The target was the wall-associated kinase 3-like protein from Zymobacter palmae.

Target sequence: MQDIHRFEATSVSCFSENGVDIIGLSDDDQEPEHFVVLMQMREDGIPGEQSIEMQTEATGRPVTEGFTAVRLARHHMEVALTEKWQELLGYGTIEVTLPERHEHQLLAQYLHLCLDNTAIELTIDN

Starting minibinder sequence: MSEEELERLEERIRRRYIYFALFFFMIFFKGFQRRLEEIAEEYGDDPEALEEEVRELYRRYENRFVERMEKIEEELEEELEEARRRR

The two are predicted to dock like this:
């Protein structure tokens, strides 16, 4: 059985700056303890997959090759980690419960912006 | 690794941390706004209590934000140091 790291997000942020697309999910806006940040950096013509960064409370740093798939459902988002990070962290999936009210279509749009034309699998339900 | 390649690597490293820090800034700013609205609603009829609650909110968020930024900077410096050692 693959272990799953679960937390409930109270904040879902999607924004862009200088050609970098950023998705961030966090469990608290005063003392965040659990979070997932996904960024498409678009560095110097490098294929988009190599410009994908992930950072969580557990990685300590922004990392490349952090995840292989993202699944977005109405009330949660799942991030499937690479084998490397599964071995380092002890779980293979991060499952984030989304707040009841969030900009779901914007989140889906940003997942496409970050991940389209990469080898990272994106599945969006509903 | 040439000096030029090392400089480009360090710039890419710094760039990633800038956007990671920006994410936390956005979270803390939204959280501060939310809590300020709650305080105004609860203490709006008591100016002295309102002022005290706002001052405490500002101090708490400033402390949390500064602590987070310092940790991010420490991680950045460690990664830069590691990159320099590998050349």

Every structure here was computed, and every statement about binding is a prediction drawn from a modeled interface rather than a measurement.

The first candidate made the binder substitutions K30→L + E79→P. K30, on helix 1, had only grazed target S13, while E79, on helix 2, had rested against target R61. Predicted affinity decreased sharply, and no reliable bound structure emerged. Proline lacks the backbone hydrogen-bond donor a helix needs, so a distorted helix 2 was a plausible cause.

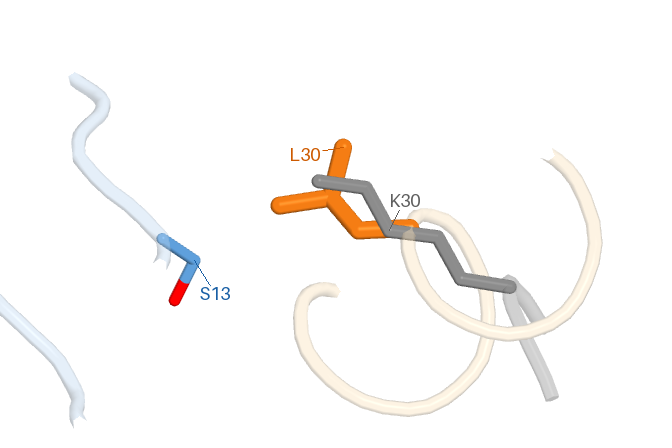
K30→L is shown near target S13, with the old side chain gray, the new one orange and target residues blue. The close-ups each come from a single predicted structure, whose polar contacts are dashed; the text follows the consensus of the predictions, so the two can differ.

Next came R16→A + Y17→H. R16 had touched target P62 and formed a salt bridge with target E53, and Y17 had lain against target R61 and P62. Predicted affinity increased, making this the running best. A16 still touched both of its partners, while H17 kept only P62. Binder R12 gained a salt bridge to E53, suggesting that a nearby arginine could take over the charge pairing while position 16 shed bulk.

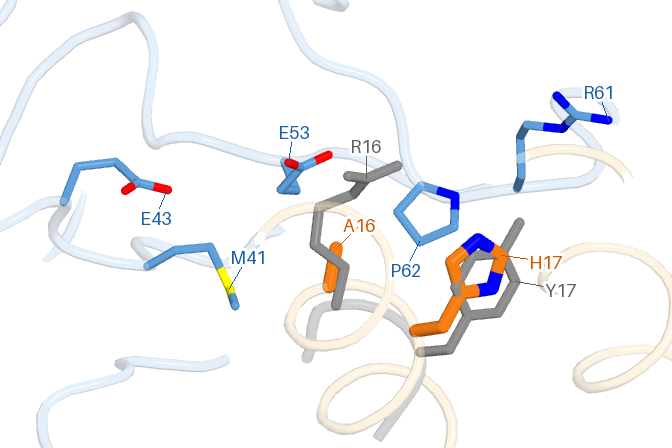
R16→A + Y17→H is shown with target M41, E43, E53, R61 and P62.

In M26→F + E75→M, the old methionine had contacted target F15, and the glutamate had touched target G60 and paired with target R61. This candidate decreased predicted affinity. F26 added a contact with target S13, but M75 kept only G60, and binder E78 also lost its salt bridge to R61. The lost charge pairing may have outweighed the added packing.

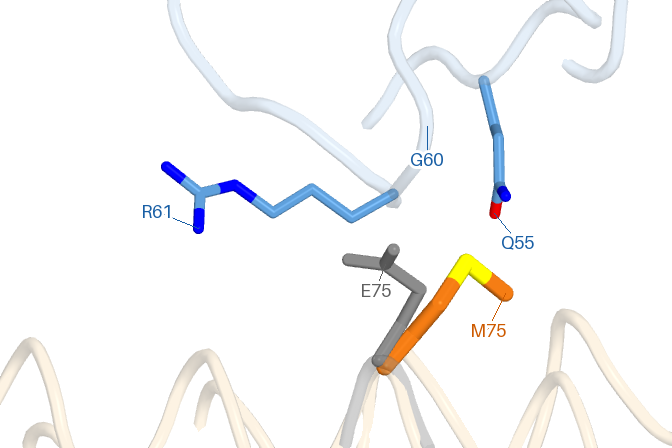
E75→M is shown beside target Q55, G60 and R61.

The fourth candidate was R15→K + H17→Y + F20→M + R64→K. R15 had hydrogen-bonded to the backbone of target M41, H17 had touched target P62, F20 had covered target F35, V37, Q55 and P62, and R64 had met target E31. Predicted affinity fell far below that of the running best. Y17 regained target R61 and K64 formed a salt bridge with E31, but K15 lost the backbone bond and M20 lost F35 and V37. Those losses probably mattered, though no single substitution could be blamed.

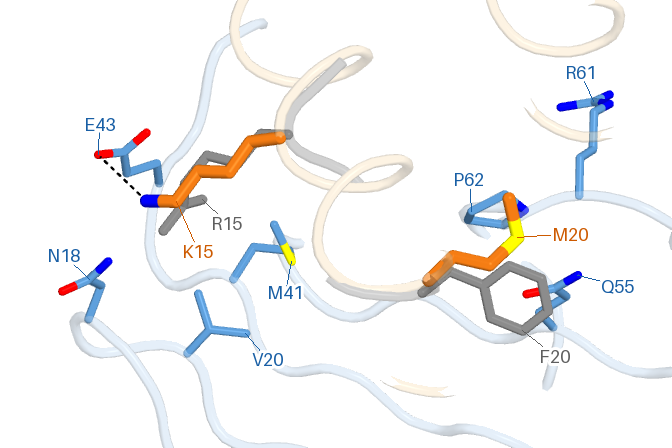
F20→M and R15→K are shown with target residues including M41, E43, Q55 and P62.

R15→S + F20→L replaced the same backbone-bonding arginine and the ring that lay over target F35 and V37. The result was a decrease in predicted affinity. S15 scarcely reached target M41, and L20 lost F35. Serine was probably too short to stand in for arginine.

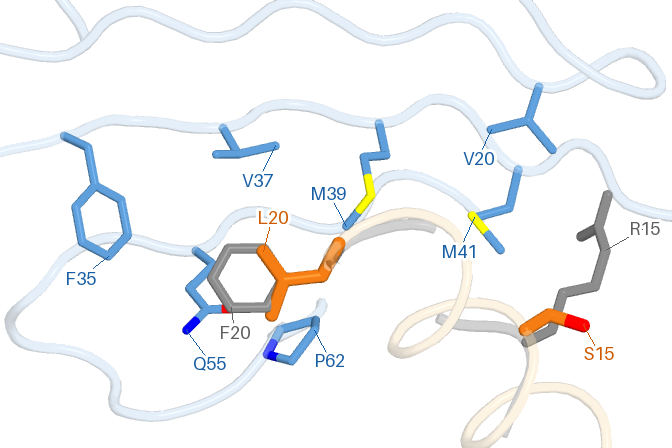
F20→L and R15→S are shown with target residues including F35, V37 and M41.

A16→Y + R35→S changed an alanine lying against target E53 and P62 and an arginine that just brushed target Q30. Predicted affinity decreased steeply, and the binder could not be placed with confidence. Since R35 had made so little contact, the likelier problem was a rigid tyrosine ring crowding position 16.

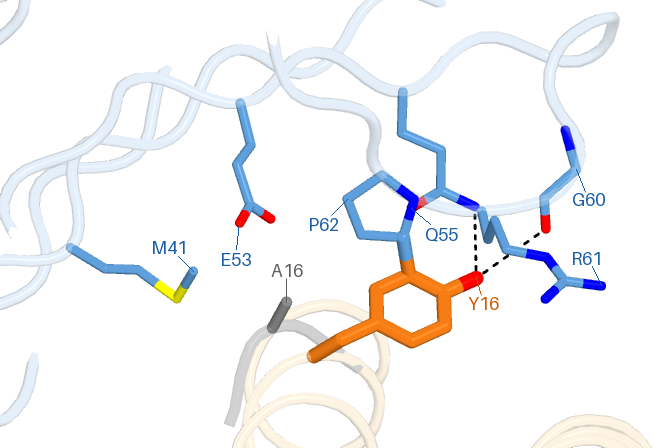
A16→Y is shown among target residues including M41, E53 and P62.

With F20→Y + R64→K, a hydroxyl was added to the ring over target F35 and V37, and the residue beside target E31 was shortened. Predicted affinity decreased. Y20 kept the old contacts, reached target M39 and hydrogen-bonded to target Q55, and K64 paired with E31. However, binder E75 and E78 lost their salt bridges to target R61. That loss, or the cost of burying a hydroxyl, may have outweighed the gains.

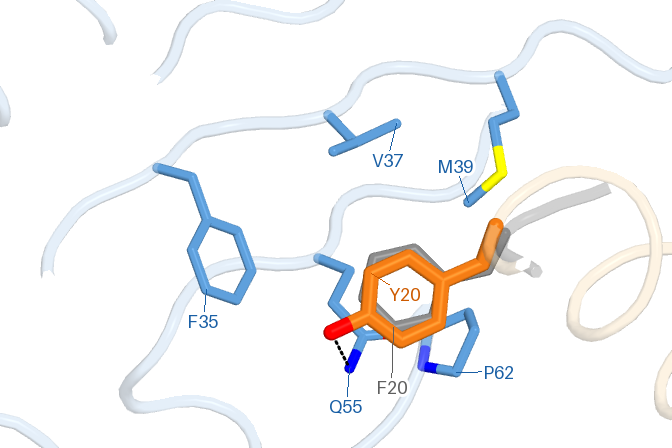
F20→Y is shown with target F35, V37, M39, Q55 and P62.

The eighth candidate, A16→L + E79→H, altered the alanine next to target E53 and P62 and the glutamate against target R61. Its predicted affinity decreased. H79 stayed on R61 and L16 additionally reached target M39 and M41, but binder R12 stopped packing against target E43 and binder Y19 lost its hydrogen bond to target N18. Leucine may have won its contacts by displacing its neighbors.

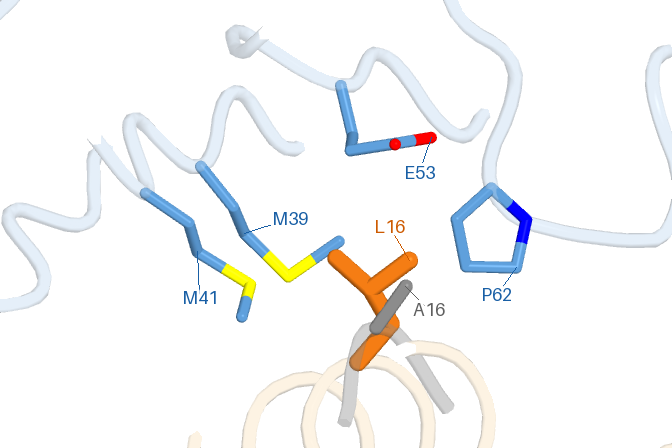
A16→L is shown with target M39, M41, E53 and P62.

R64→E + E79→A replaced residues that had touched target E31 and R61, respectively. A decrease in predicted affinity followed. Both contacts persisted, but E64 put a negative charge close to E31, making repulsion a likely contributor. Binder R12 also lost its salt bridge to target E53.

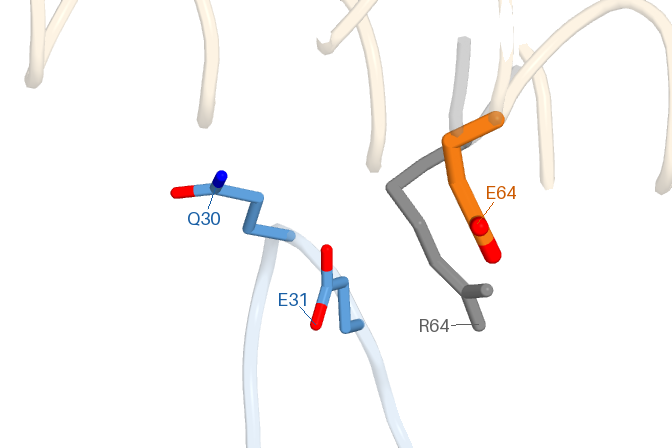
R64→E is shown beside target Q30 and E31.

The tenth candidate combined F20→M + F28→Y + R64→L + E75→Q. On the target, F20 had covered the patch around F35, F28 had skimmed D29 and Q30, R64 had met E31, and E75 had paired with R61. Predicted affinity decreased. M20 traded F35 for target M39, Y28 and L64 leaned on Q30, and Q75 hydrogen-bonded to the backbone of target G60. New polar contacts appeared elsewhere, but binder positions 75 and 78 both lost their salt bridges to R61. These mixed changes pointed to no single cause.

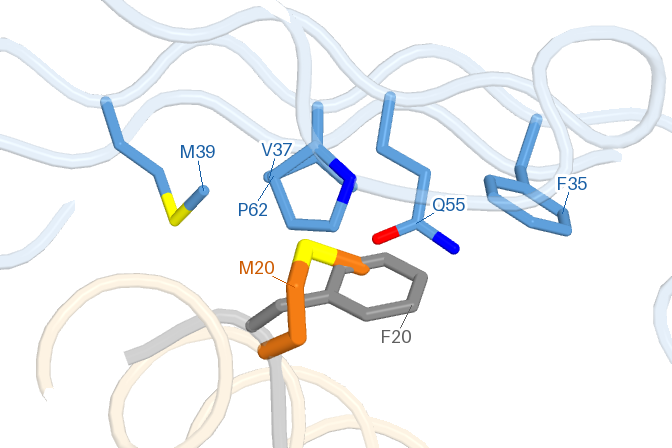
F20→M is shown with target F35, V37, M39, Q55 and P62.

F20→M + R68→Q replaced that same ring, along with an arginine that had hydrogen-bonded to the backbone of target P32. Predicted affinity increased, and both substitutions joined the running best. M20 lay against target V37, M39, Q55 and P62, while Q68 made no lasting contact. Flexible methionine may have fitted this largely nonpolar patch well, but it had also appeared in two losing candidates, and the contacts did not clearly explain the gain.

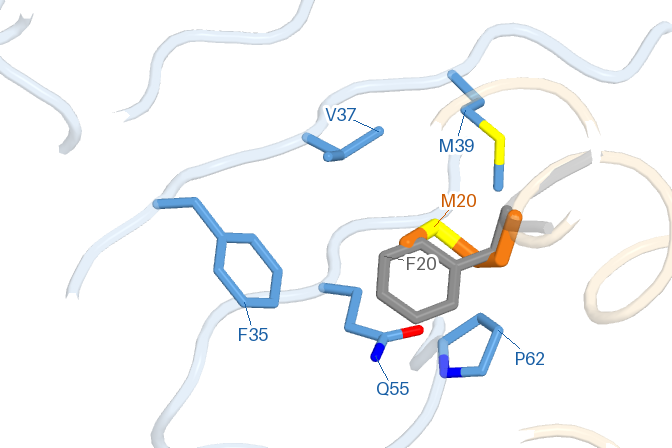
F20→M is shown against target F35, V37, M39, Q55 and P62.

Then came F28→Y + E79→H. In the running best, F28 had rested on target P32 and E79 on target R61. The pair increased predicted affinity and was carried forward. Y28 kept P32 and added target Q30, while H79 stayed against R61. Tyrosine plausibly suited this spot by offering a ring to the proline and a polar tip to its surroundings, although neither substitution was tested alone.

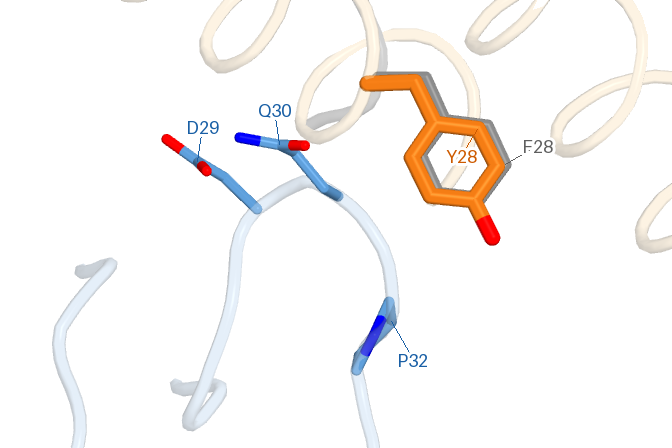
F28→Y is shown with target D29, Q30 and P32.

In Y19→R + L22→R, the tyrosine had spanned target E17, V20, I22, M39 and M41, and the leucine had touched target F15 and E17. There was a large decrease in predicted affinity, with no dependable model of the complex. Two positive charges were probably costly to bury on these mostly hydrophobic residues, even with E17 nearby.

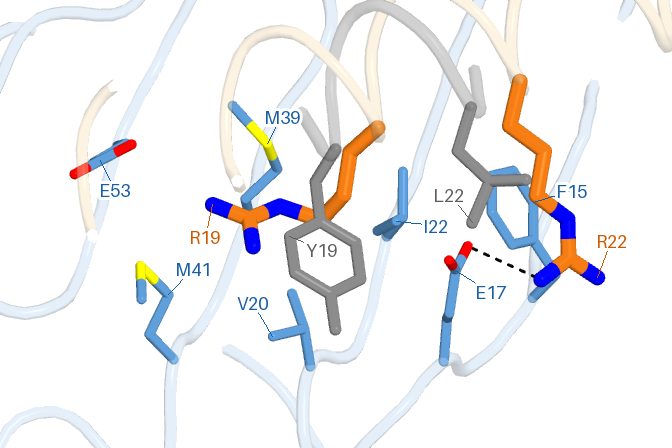
Y19→R + L22→R is shown with target residues including F15, E17, V20 and I22.

Y19→R + I27→D changed the same broadly packed tyrosine and an isoleucine touching target D29. Predicted affinity decreased greatly. R19 lost target E17 and lay among the nonpolar target residues V20, I22, M39 and M41. D27 hydrogen-bonded to target S11 and S26 but remained against the acidic D29. Both new charges seemed poorly matched to their surroundings.

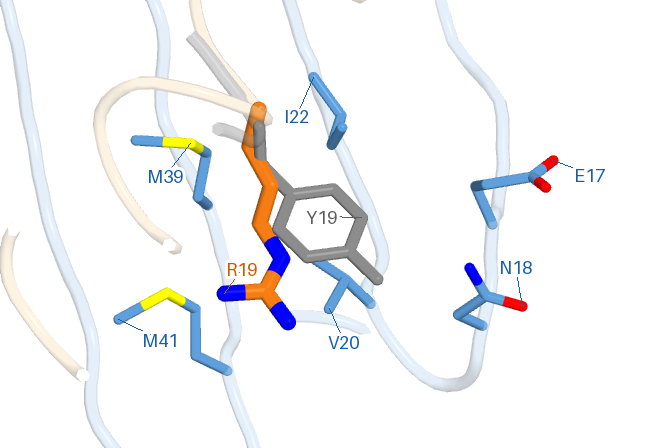
Y19→R is shown with target E17, N18, V20, I22, M39 and M41.

Another candidate carried Y19→R + Y28→F + E75→R + H79→E. Y19 had covered the patch around target I22, Y28 had touched target Q30 and P32, and E75 and H79 had both met target R61, the former through a salt bridge. Predicted affinity dropped sharply, and the bound arrangement was too uncertain to interpret. Arginine at 19 was again a suspect, and R75 may also have repelled R61.

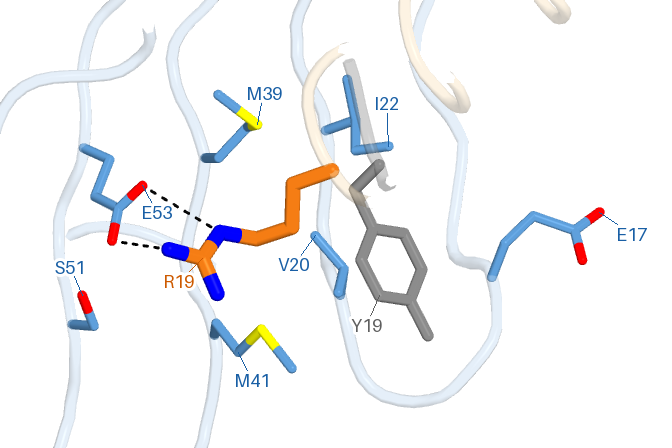
Y19→R is shown among target residues including V20, I22, M39 and M41.

The next candidate was Y19→A + L22→S + I27→V + E75→Q. On the target, Y19 had covered the I22 patch, L22 had touched F15 and E17, I27 had met D29, and E75 had contacted G60 and paired with R61. Predicted affinity increased, and all four substitutions were kept. A19 retained target I22 and M39, S22 stayed on F15 and hydrogen-bonded to E17, and V27 remained against D29. Q75 exchanged the salt bridge for hydrogen bonds to target Q55 and the G60 backbone. Binder F23 also reached target F35, and binder R12 paired again with target E53. Smaller side chains may have let helix 1 settle more favorably, though the credit belonged to the whole set.

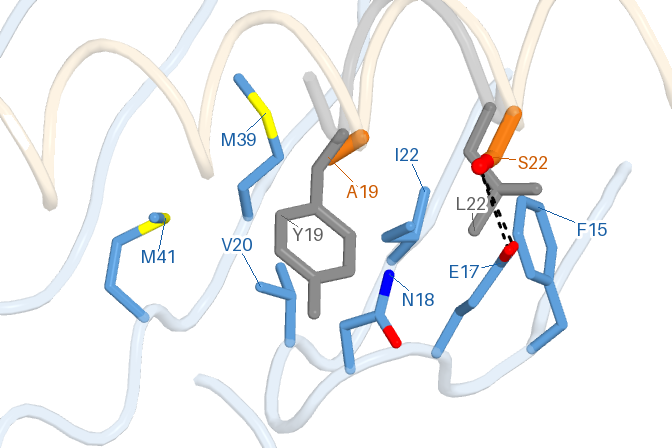
Y19→A and L22→S are shown with target residues including F15, E17, I22 and M39.

That candidate was the best overall, with a confidently modeled interface and a predicted affinity far above that of the start. It carried R16→A + Y17→H + Y19→A + F20→M + L22→S + I27→V + F28→Y + R68→Q + E75→Q + E79→H.

Final sequence: MSEEELERLEERIRRAHIAMASFFFMVYFKGFQRRLEEIAEEYGDDPEALEEEVRELYRRYENRFVEQMEKIEEQLEEHLEEARRRR

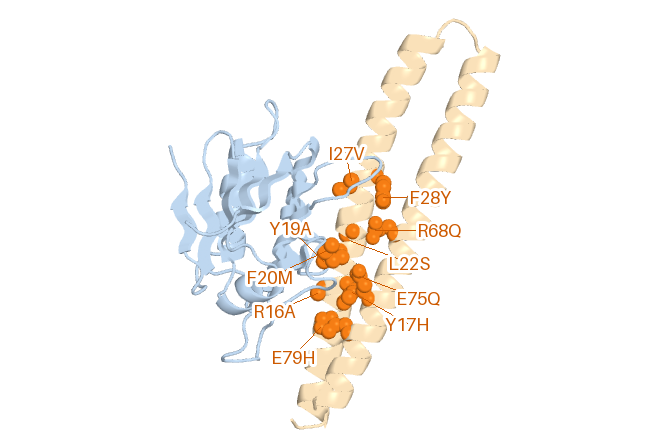
The whole final complex is shown with the target pale blue, the binder pale orange and the side chains that differ from the start as orange spheres.

The predictions favored a binder whose first helix laid a mostly nonpolar face across the target's strands. That meant small side chains at binder positions 16 and 19, methionine at 20 against target V37 and M39, and the unchanged rings of binder F23 and F24 around target F35. Binder M26 covered target F15, and binder Y28 rested on target P32.

Around this core, the predictions favored matched polar groups. Arginines at binder positions 12, 34 and 64 faced target E53, D29 and E31, respectively, and another at 15 reached the backbone of target M41. Serine at 22 bonded to target E17, glutamine at 75 bonded to target Q55 and G60, and binder H79 and E82 met target R61. Because substitutions always came in groups, these preferences remained inferences. The features the predictions disfavored were arginine at 19, leucine or tyrosine at 16, loss of arginine at 15, acidic residues facing target D29 or E31, and proline at 79 in helix 2.